The target is a bacterial bAvd-like domain-containing protein, and the binder is a nanobody, a single antibody domain that reaches its target through three loops called CDR1, CDR2 and CDR3. The site poses a mixed chemical problem. Greasy side chains on the target's helices offer a surface that would rather be buried than wet, but acidic residues sit among them, and these must keep water or find a polar or positive partner. A good binder has to serve both needs at once. Everything below is computed, not measured: the structures are models, and each change was judged by how favorable the modelled interface looked beside that of the working design. Whether any of these nanobodies really binds is unknown.

Target sequence: MNDLDIPIFKKTYELYKTFYAIRQTVPKQDRYALWQKCENMLLDIMEHIMIGGQVPKQQKLPFLEKASTEINMFRIFVRLAKDIKAIDTKKYILLQEHIDEIGRMLGGWIKSIKDGR

Starting nanobody: QVQLVESGGGLVQTGDSLRLSCAASGRPLSTYTMGWFRQAPGKERELVAAIFARSGATYYADFAKGRFTISRDNAKNMLYLRMSSLKPEDTAVYYCAAMGLFRNVFKEERYKYWGQGTQVTVSS

Residues are numbered sequentially along each chain, so the nanobody numbers follow no antibody scheme. On the target, Phe9, Leu43, Met46, Met50 and Ile51 supply much of the grease, while Asp3, Asp44 and Glu47 supply the acid. The starting nanobody set Phe102 of CDR3 into the greasy patch and laid CDR2 along Asp44, Glu47 and His48.

## Candidate 1: Ser55His

Ser55 sits in CDR2. Its backbone and its side chain each hydrogen-bonded to the target's Glu47, and it packed against the target's His48. The change put a larger, aromatic imidazole in place of a small hydroxyl. It was disfavored by the calculation, and the working design stayed as it was. In the model, His55 hydrogen-bonded to the target's Asp44 and still packed on His48, but both bonds to Glu47 were gone. The new bond probably did not make up for the two that were lost.

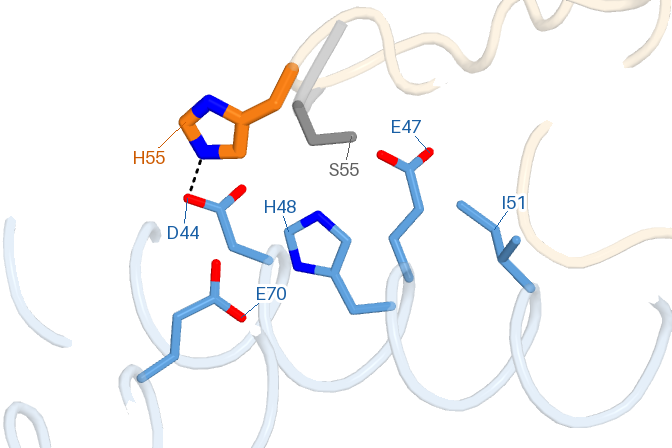
The Ser55His change, with the old side chain in gray, the new one in orange and the target's Asp44, Glu47 and His48 in blue. Dashes in these pictures mark polar contacts in a single prediction; the discussion ignores those that don't recur across predictions.

## Candidate 2: Arg54Tyr

Arg54, also in CDR2, was busy. It formed a salt bridge with the target's Asp44, hydrogen-bonded to the backbone of Asn40, and packed on Leu43 and Glu47, while its own backbone bonded to Glu47. Tyrosine gave up the positive charge for an aromatic ring. The calculation neither favored nor disfavored the change, so it was not carried forward. Tyr54 kept the packing on Leu43 and the backbone bond to Glu47, but lost the salt bridge. The charge pair may therefore have been worth less than it appears.

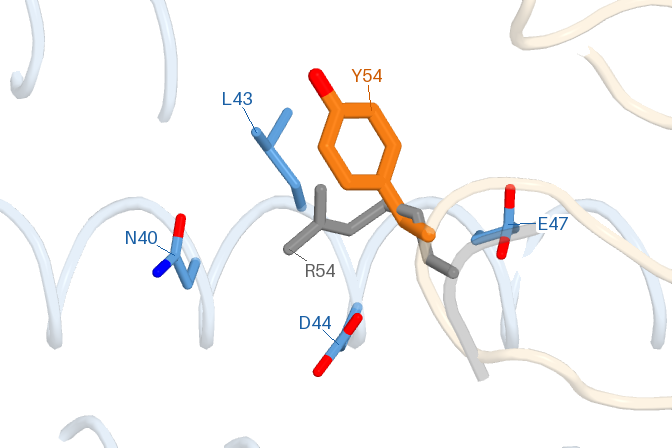
The Arg54Tyr change beside the target's Asn40, Leu43, Asp44 and Glu47.

## Candidate 3: Thr33Val

Thr33, in CDR1, made only a glancing touch on the target's Glu47. Valine is similar in size but has a methyl group where threonine has its hydroxyl. By the calculation this was a neutral change, and the working design was kept. Val33 had no lasting contact with the target, though small gains appeared elsewhere: the backbone of Ala53 bonded to Glu47, Val105 packed on Gln54, and Arg110 packed on Asp3. So slight a touch was probably cheap to lose.

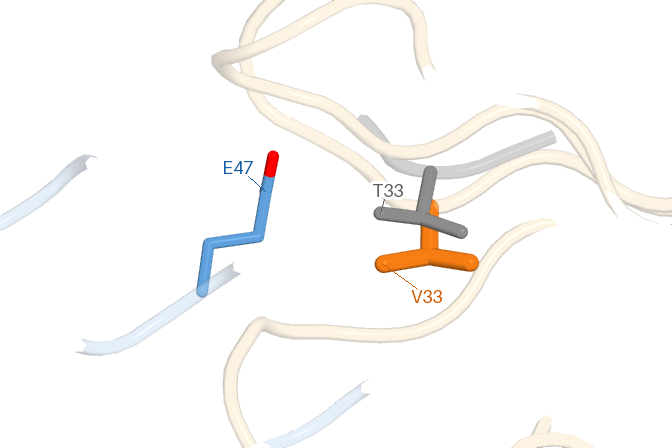
The Thr33Val change near the target's Glu47.

## Candidate 4: Arg103Leu

Arg103 lies in CDR3, and its listed contact was a hydrogen bond from its backbone to the target's Gln54. The change removed a long, charged side chain and put in a shorter, greasy one. No real difference was seen by the calculation, and the arginine stayed. Leu103 made the same backbone bond to Gln54. Since a backbone bond does not depend on side-chain charge, the swap plausibly left the important part of this residue alone.

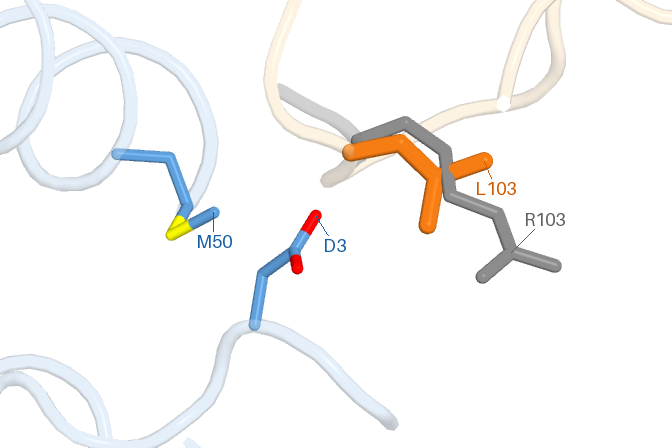
The Arg103Leu change, with the target's Asp3 and Met50 nearby.

## Candidate 5: Phe52Trp + Ser55Thr

Two CDR2 residues changed together. Phe52 packed on the target's Glu47 and Ile51. Ser55 held Glu47 through backbone and side-chain hydrogen bonds and packed on His48. Tryptophan is a larger aromatic than phenylalanine, and threonine is serine with an added methyl group. The pair was favored by the calculation, and both changes entered the working design. Trp52 packed on the same two residues as before. Thr55 kept both bonds to Glu47 and the packing on His48, and now also packed on Asp44 and Glu47. In CDR3, Asn104 gained packing on Gln54. Extra nonpolar surface with the hydroxyl retained is a likely reason, but the two changes were not separated, so neither can claim the gain.

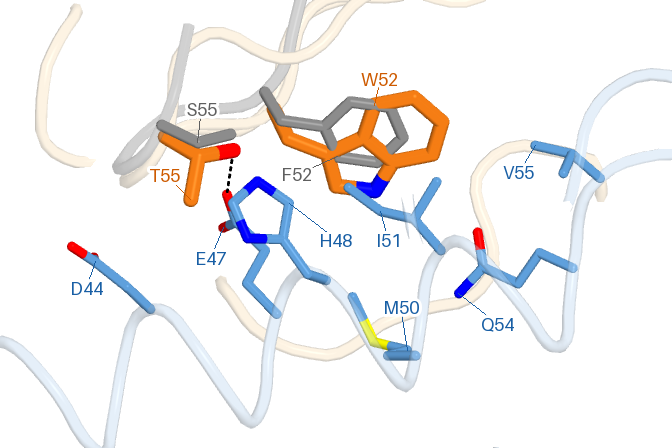
The Phe52Trp and Ser55Thr changes, facing the target's Asp44, Glu47, His48 and Ile51.

## Candidate 6: Thr33Ser

This candidate returned to Thr33 in CDR1, which still only brushed the target's Glu47. Serine keeps the hydroxyl and drops the methyl group. The change was disfavored by the calculation and was left out of the working design. Ser33 brushed Glu47 just as threonine had, so its own contacts do not explain the result. The differences lay elsewhere: Trp52 gained a hydrogen bond to Gln54, while Thr55 lost its packing on Asp44, Tyr59 its packing on Gln59, and Val105 its backbone bond to Gln54.

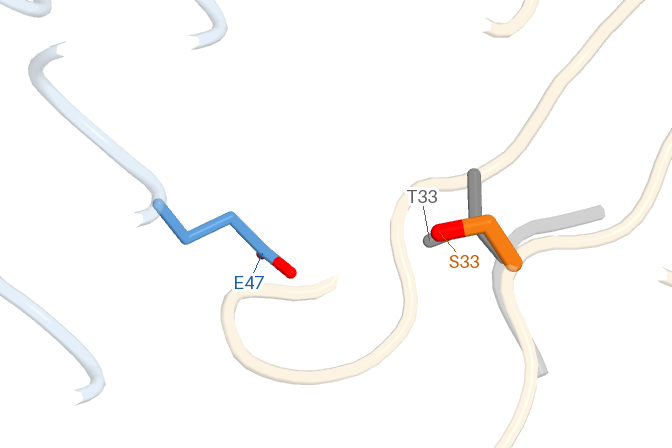
The Thr33Ser change near the target's Glu47.

## Candidate 7: Thr58Val

Thr58 is near the end of CDR2, where it came only just within reach of the target's Phe63. Valine replaced its hydroxyl with a methyl group. The calculation was indifferent to the change, and threonine stayed. Val58 met Phe63 as lightly as threonine had. A residue at the rim of the contact probably has little influence, whether it is polar or greasy.

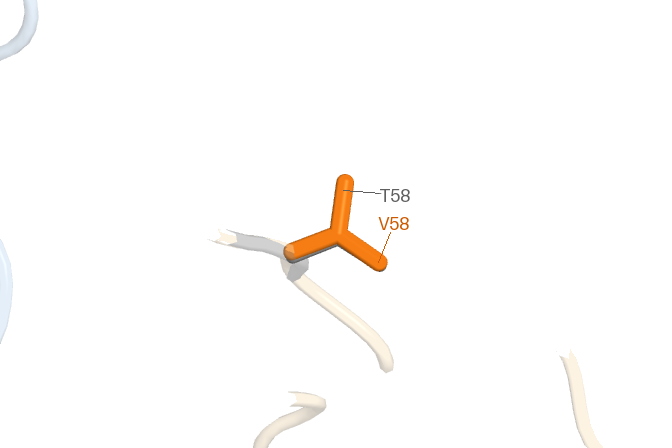
The Thr58Val change, with no target residue close enough to be drawn.

## Candidate 8: Tyr59His + Phe102Met

Tyr59, in CDR2, packed on the target's Gln59. Phe102, in CDR3, was the nanobody's main greasy contact, packing on Phe9, Leu43, Met46, Glu47 and Met50. The first change swapped a phenol for an imidazole, and the second a flat ring for a flexible thioether chain. Together they were disfavored by the calculation, and neither was kept. His59 hydrogen-bonded to Gln59, and Arg54 gained contacts with Asn40 and Asp44, but Met102 no longer packed on Leu43 or Met46. That thinner greasy contact may have mattered, though the pair leaves the blame unassigned.

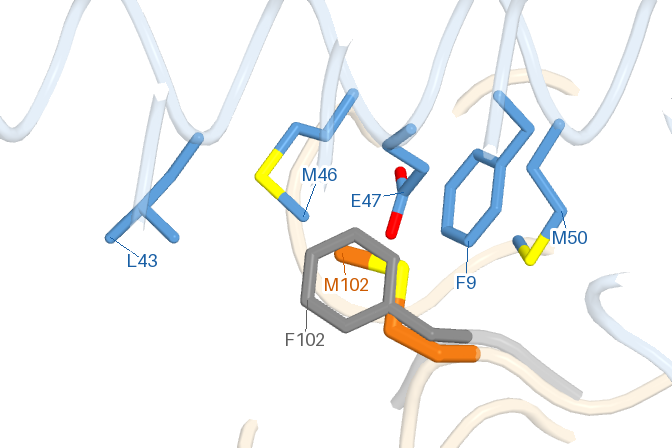
The Phe102Met change among the target's Phe9, Leu43, Met46, Glu47 and Met50.

## Candidate 9: Arg54Ile + Phe102Val

Arg54 still had its salt bridge with the target's Asp44, its bond to the backbone of Asn40, its packing on Leu43 and Glu47, and its own backbone bond to Glu47. Phe102 still filled the greasy patch. Both became branched, nonpolar residues, and the one at 102 was much smaller than the ring it replaced. The pair was strongly disfavored by the calculation, and the working design did not move. Ile54 kept its packing on Leu43 and Glu47 and its backbone bond, whereas Val102 only grazed Leu4. The emptied patch is the likelier cause, but this candidate alone cannot prove it.

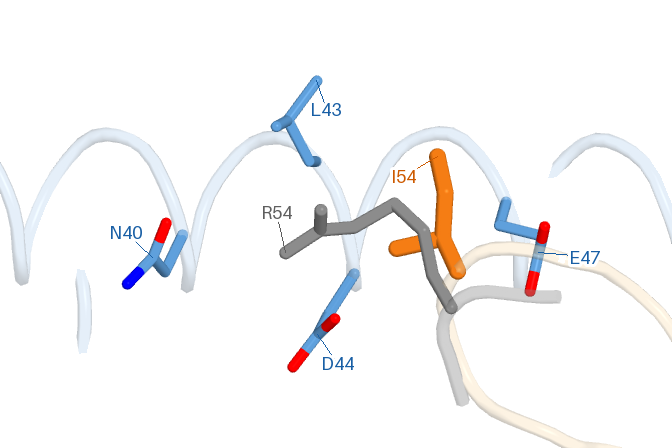
The Arg54Ile change beside the target's Asn40, Leu43, Asp44 and Glu47.

## Candidate 10: Arg54Pro + Phe102Arg

The same two positions changed again, from the same starting contacts: Arg54 on Asp44, Asn40, Leu43 and Glu47, and Phe102 in the greasy patch. Proline is rigid and lacks the backbone NH of other residues, while arginine would bring a positive charge to the patch. This pair, too, was strongly disfavored by the calculation, and it was set aside. The model gave no trustworthy placement for the complex, so there are no new contacts to interpret. A charge amid grease is a plausible problem, but the two effects cannot be told apart.

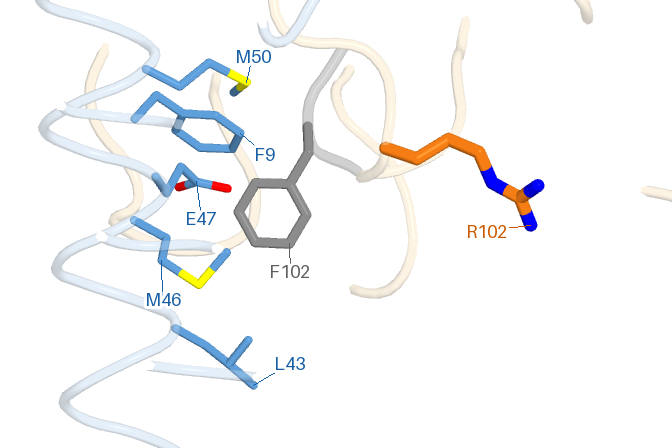
The Phe102Arg change, laid onto the earlier design's pose, near the target's Phe9, Leu43, Met46 and Met50.

## Candidate 11: Ala57Trp

Ala57, in CDR2, packed its small methyl side chain on the target's Phe63. Tryptophan offered far more aromatic surface. Even so, the change came out level by the calculation, and alanine was retained. Trp57 packed on Ile51 as well as Phe63 and hydrogen-bonded to His48. Meanwhile Thr55 lost its packing on Asp44, Tyr59 on Gln59, and Phe102 on Met50. The gains at this bulky residue were perhaps offset by the losses around it.

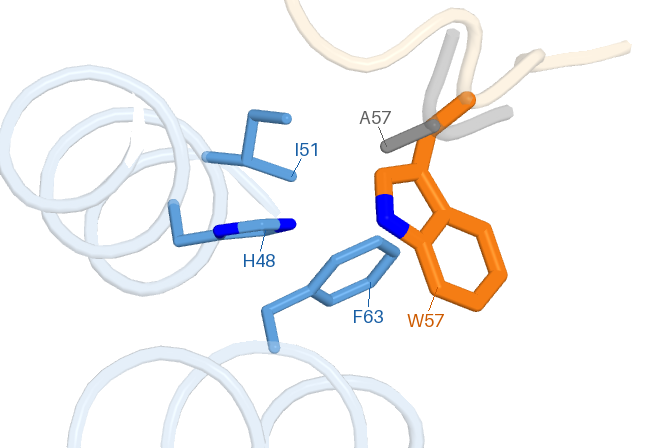
The Ala57Trp change beside the target's His48, Ile51 and Phe63.

## Candidate 12: Arg54Ile

Here the isoleucine change at position 54 was tried alone, with Phe102 left in place. At stake were the arginine's salt bridge with the target's Asp44, its bond to the backbone of Asn40, and its packing on Leu43 and Glu47. The change was favored by the calculation, and Ile54 joined the working design. It packed on Leu43, Asp44 and Glu47 and kept the backbone bond to Glu47. Greasy contact with Leu43 probably suits this spot better than a charged chain. The result also bears on Candidate 9, where adding Val102 to this same change turned a gain into a large loss.

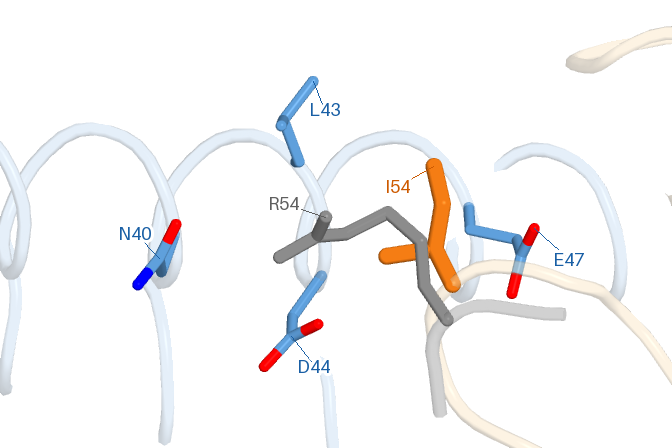
The Arg54Ile change beside the target's Asn40, Leu43, Asp44 and Glu47.

## Candidate 13: Phe102Tyr

In the working design, Phe102 packed on the target's Phe9, Met46, Glu47 and Met50. Tyrosine keeps the aromatic ring and adds one hydroxyl. The change was disfavored by the calculation, so phenylalanine stayed. Tyr102 still packed on Phe9, Met46 and Met50 and picked up Leu4, but no longer packed on Glu47. With most of the greasy contact intact, the likeliest cost is that of placing a polar hydroxyl in nonpolar surroundings.

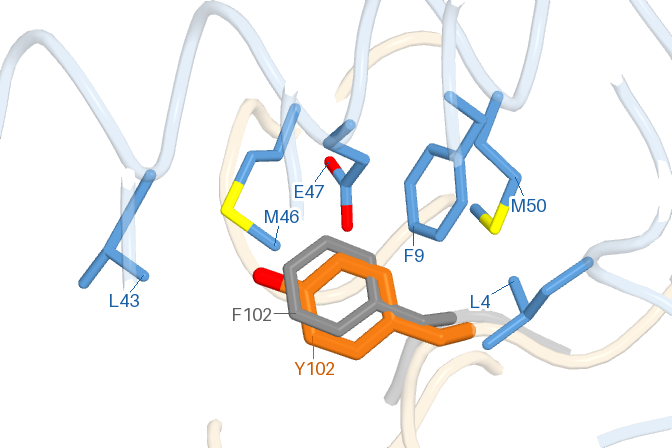
The Phe102Tyr change among the target's Leu4, Phe9, Met46, Glu47 and Met50.

## Candidate 14: Trp52Gly

Trp52 packed on the target's Glu47 and Ile51. Glycine removed the whole side chain. The calculation disfavored this, and tryptophan was kept. Gly52 made only faint contact with the same two residues. The backbone of Ala53 gained a bond to Glu47, and Tyr59 packed on Val55, but these probably did not replace the lost aromatic surface.

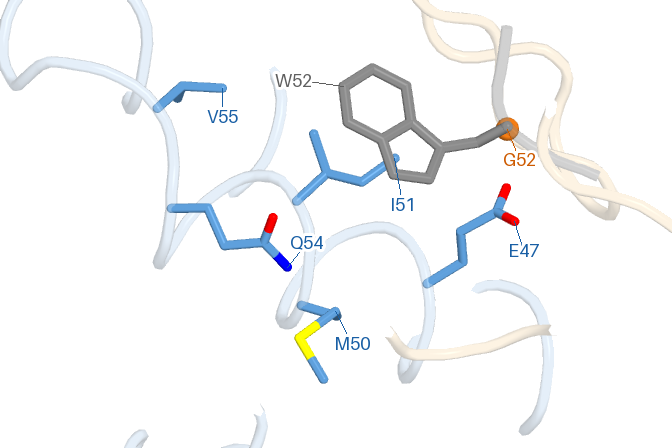
The Trp52Gly change near the target's Glu47, Ile51 and Gln54.

## Candidate 15: Thr55Gly

Thr55 packed on the target's Asp44, Glu47 and His48, and bonded to Glu47 through both backbone and side chain. Glycine could keep only what the backbone provides. The change was strongly disfavored by the calculation and went no further. Gly55 retained the backbone bond to Glu47 and nothing else. This suggests that the side chain, with its hydroxyl and its packing, carries much of this position's predicted value.

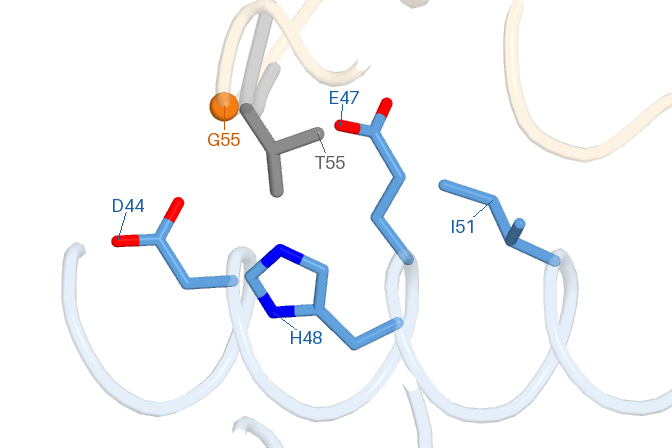
The Thr55Gly change facing the target's Asp44, Glu47 and His48.

## Candidate 16: Trp52Met + Asn104Lys

Trp52 packed on the target's Glu47 and Ile51. Asn104, in CDR3, bonded to Asp3 through its backbone and packed on Gln54. The changes traded an aromatic for a flexible chain and a neutral amide for a positive charge. As a pair they were strongly disfavored by the calculation, and the working design was unchanged. No reliable pose emerged, so the contacts cannot say why, or which change did the harm.

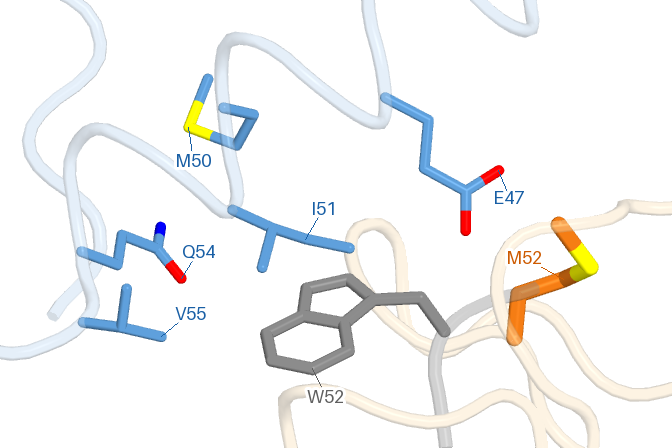
The Trp52Met change near the target's Glu47, Ile51 and Gln54.

## Candidate 17: Phe102Asn + Asn104His

Both changes fell in CDR3. Phe102 packed on the target's Phe9, Met46, Glu47 and Met50, and Asn104 held Asp3 by its backbone and packed on Gln54. Asparagine put a small, polar amide where the ring had been, and histidine brought an imidazole to 104. The calculation strongly disfavored the combination, and neither change was adopted. Asn102 had no stable contact with the target. His104 still packed on Gln54 but lost the bond to Asp3, and Arg110 lost its salt bridge with Asp3. Arg103 gained packing on Met50. Losing the greasy anchor is a likely part of the cause, though not a proven one.

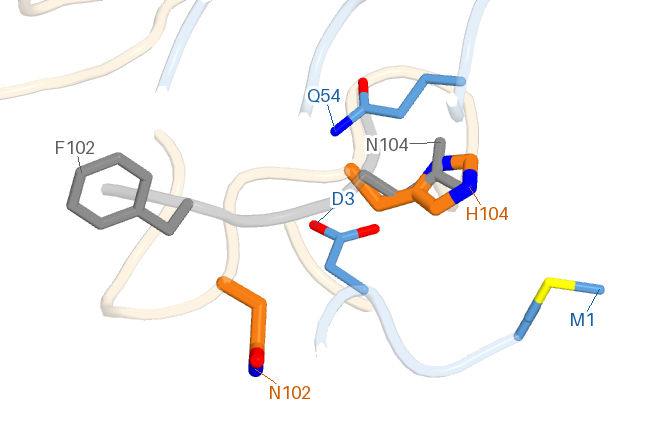
The Phe102Asn and Asn104His changes, with the old binder laid onto the new pose, near the target's Asp3 and Gln54.

## Candidate 18: Thr58Lys

Thr58, at the edge of CDR2, again just grazed the target's Phe63. Lysine brought length and a positive charge. The change was neither favored nor disfavored by the calculation, and threonine remained. Lys58 met Phe63 just as lightly. As with valine, the position probably lies too far out for its side chain to count for much.

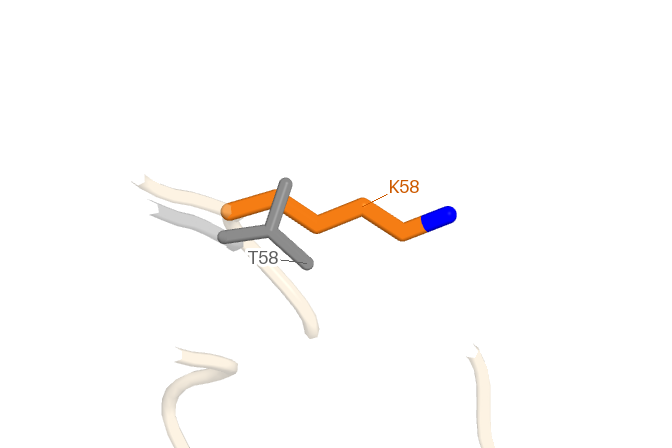
The Thr58Lys change, with no target residue close enough to be drawn.

## The final design

The best design overall was the one reached at Candidate 12, which carries Phe52Trp + Arg54Ile + Ser55Thr. It was strongly favored over the starting nanobody by the calculation.

Final nanobody: QVQLVESGGGLVQTGDSLRLSCAASGRPLSTYTMGWFRQAPGKERELVAAIWAITGATYYADFAKGRFTISRDNAKNMLYLRMSSLKPEDTAVYYCAAMGLFRNVFKEERYKYWGQGTQVTVSS

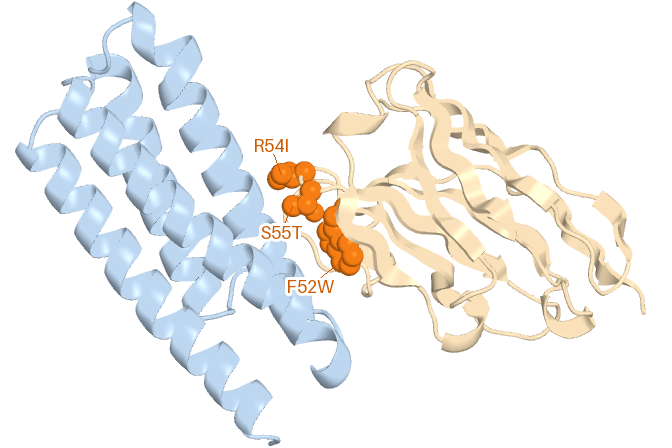
The whole final complex, with the target in pale blue, the nanobody in pale orange, and the side chains that differ from the start as orange spheres.

## What this target wants from a binder

The predictions favor a greasy aromatic at position 102, set among the target's Phe9, Met46 and Met50. Phenylalanine did best there. Tyrosine alone was worse, and valine spoiled an otherwise favorable change. Methionine, arginine and asparagine also fell short, but always with a partner change.

In CDR2, position 55 wants a small side chain with a hydroxyl that can bond to the target's Glu47 while packing beside it. Histidine and glycine were both disfavored, and threonine was favored alongside Trp52. Position 52 wants broad nonpolar surface against Glu47 and Ile51. Glycine was worse than tryptophan, but tryptophan's edge over phenylalanine was never isolated. At position 54, isoleucine beat arginine despite the loss of a salt bridge with Asp44, so an acidic neighbor does not always call for a positive charge.

Other positions looked tolerant. Changes at 58 and the single changes tried at 57 and 103 made little difference, while position 33 accepted valine but not serine, for reasons the contacts leave unclear. Asn104 and Tyr59 changed only in pairs, so their own worth is unsettled. Arg110, which pairs with the target's Asp3, was never varied, and keeping it is simply the cautious choice. Above all, the predictions advise against shrinking the residue at 102 or making it polar, and against stripping the side chains from 52 and 55.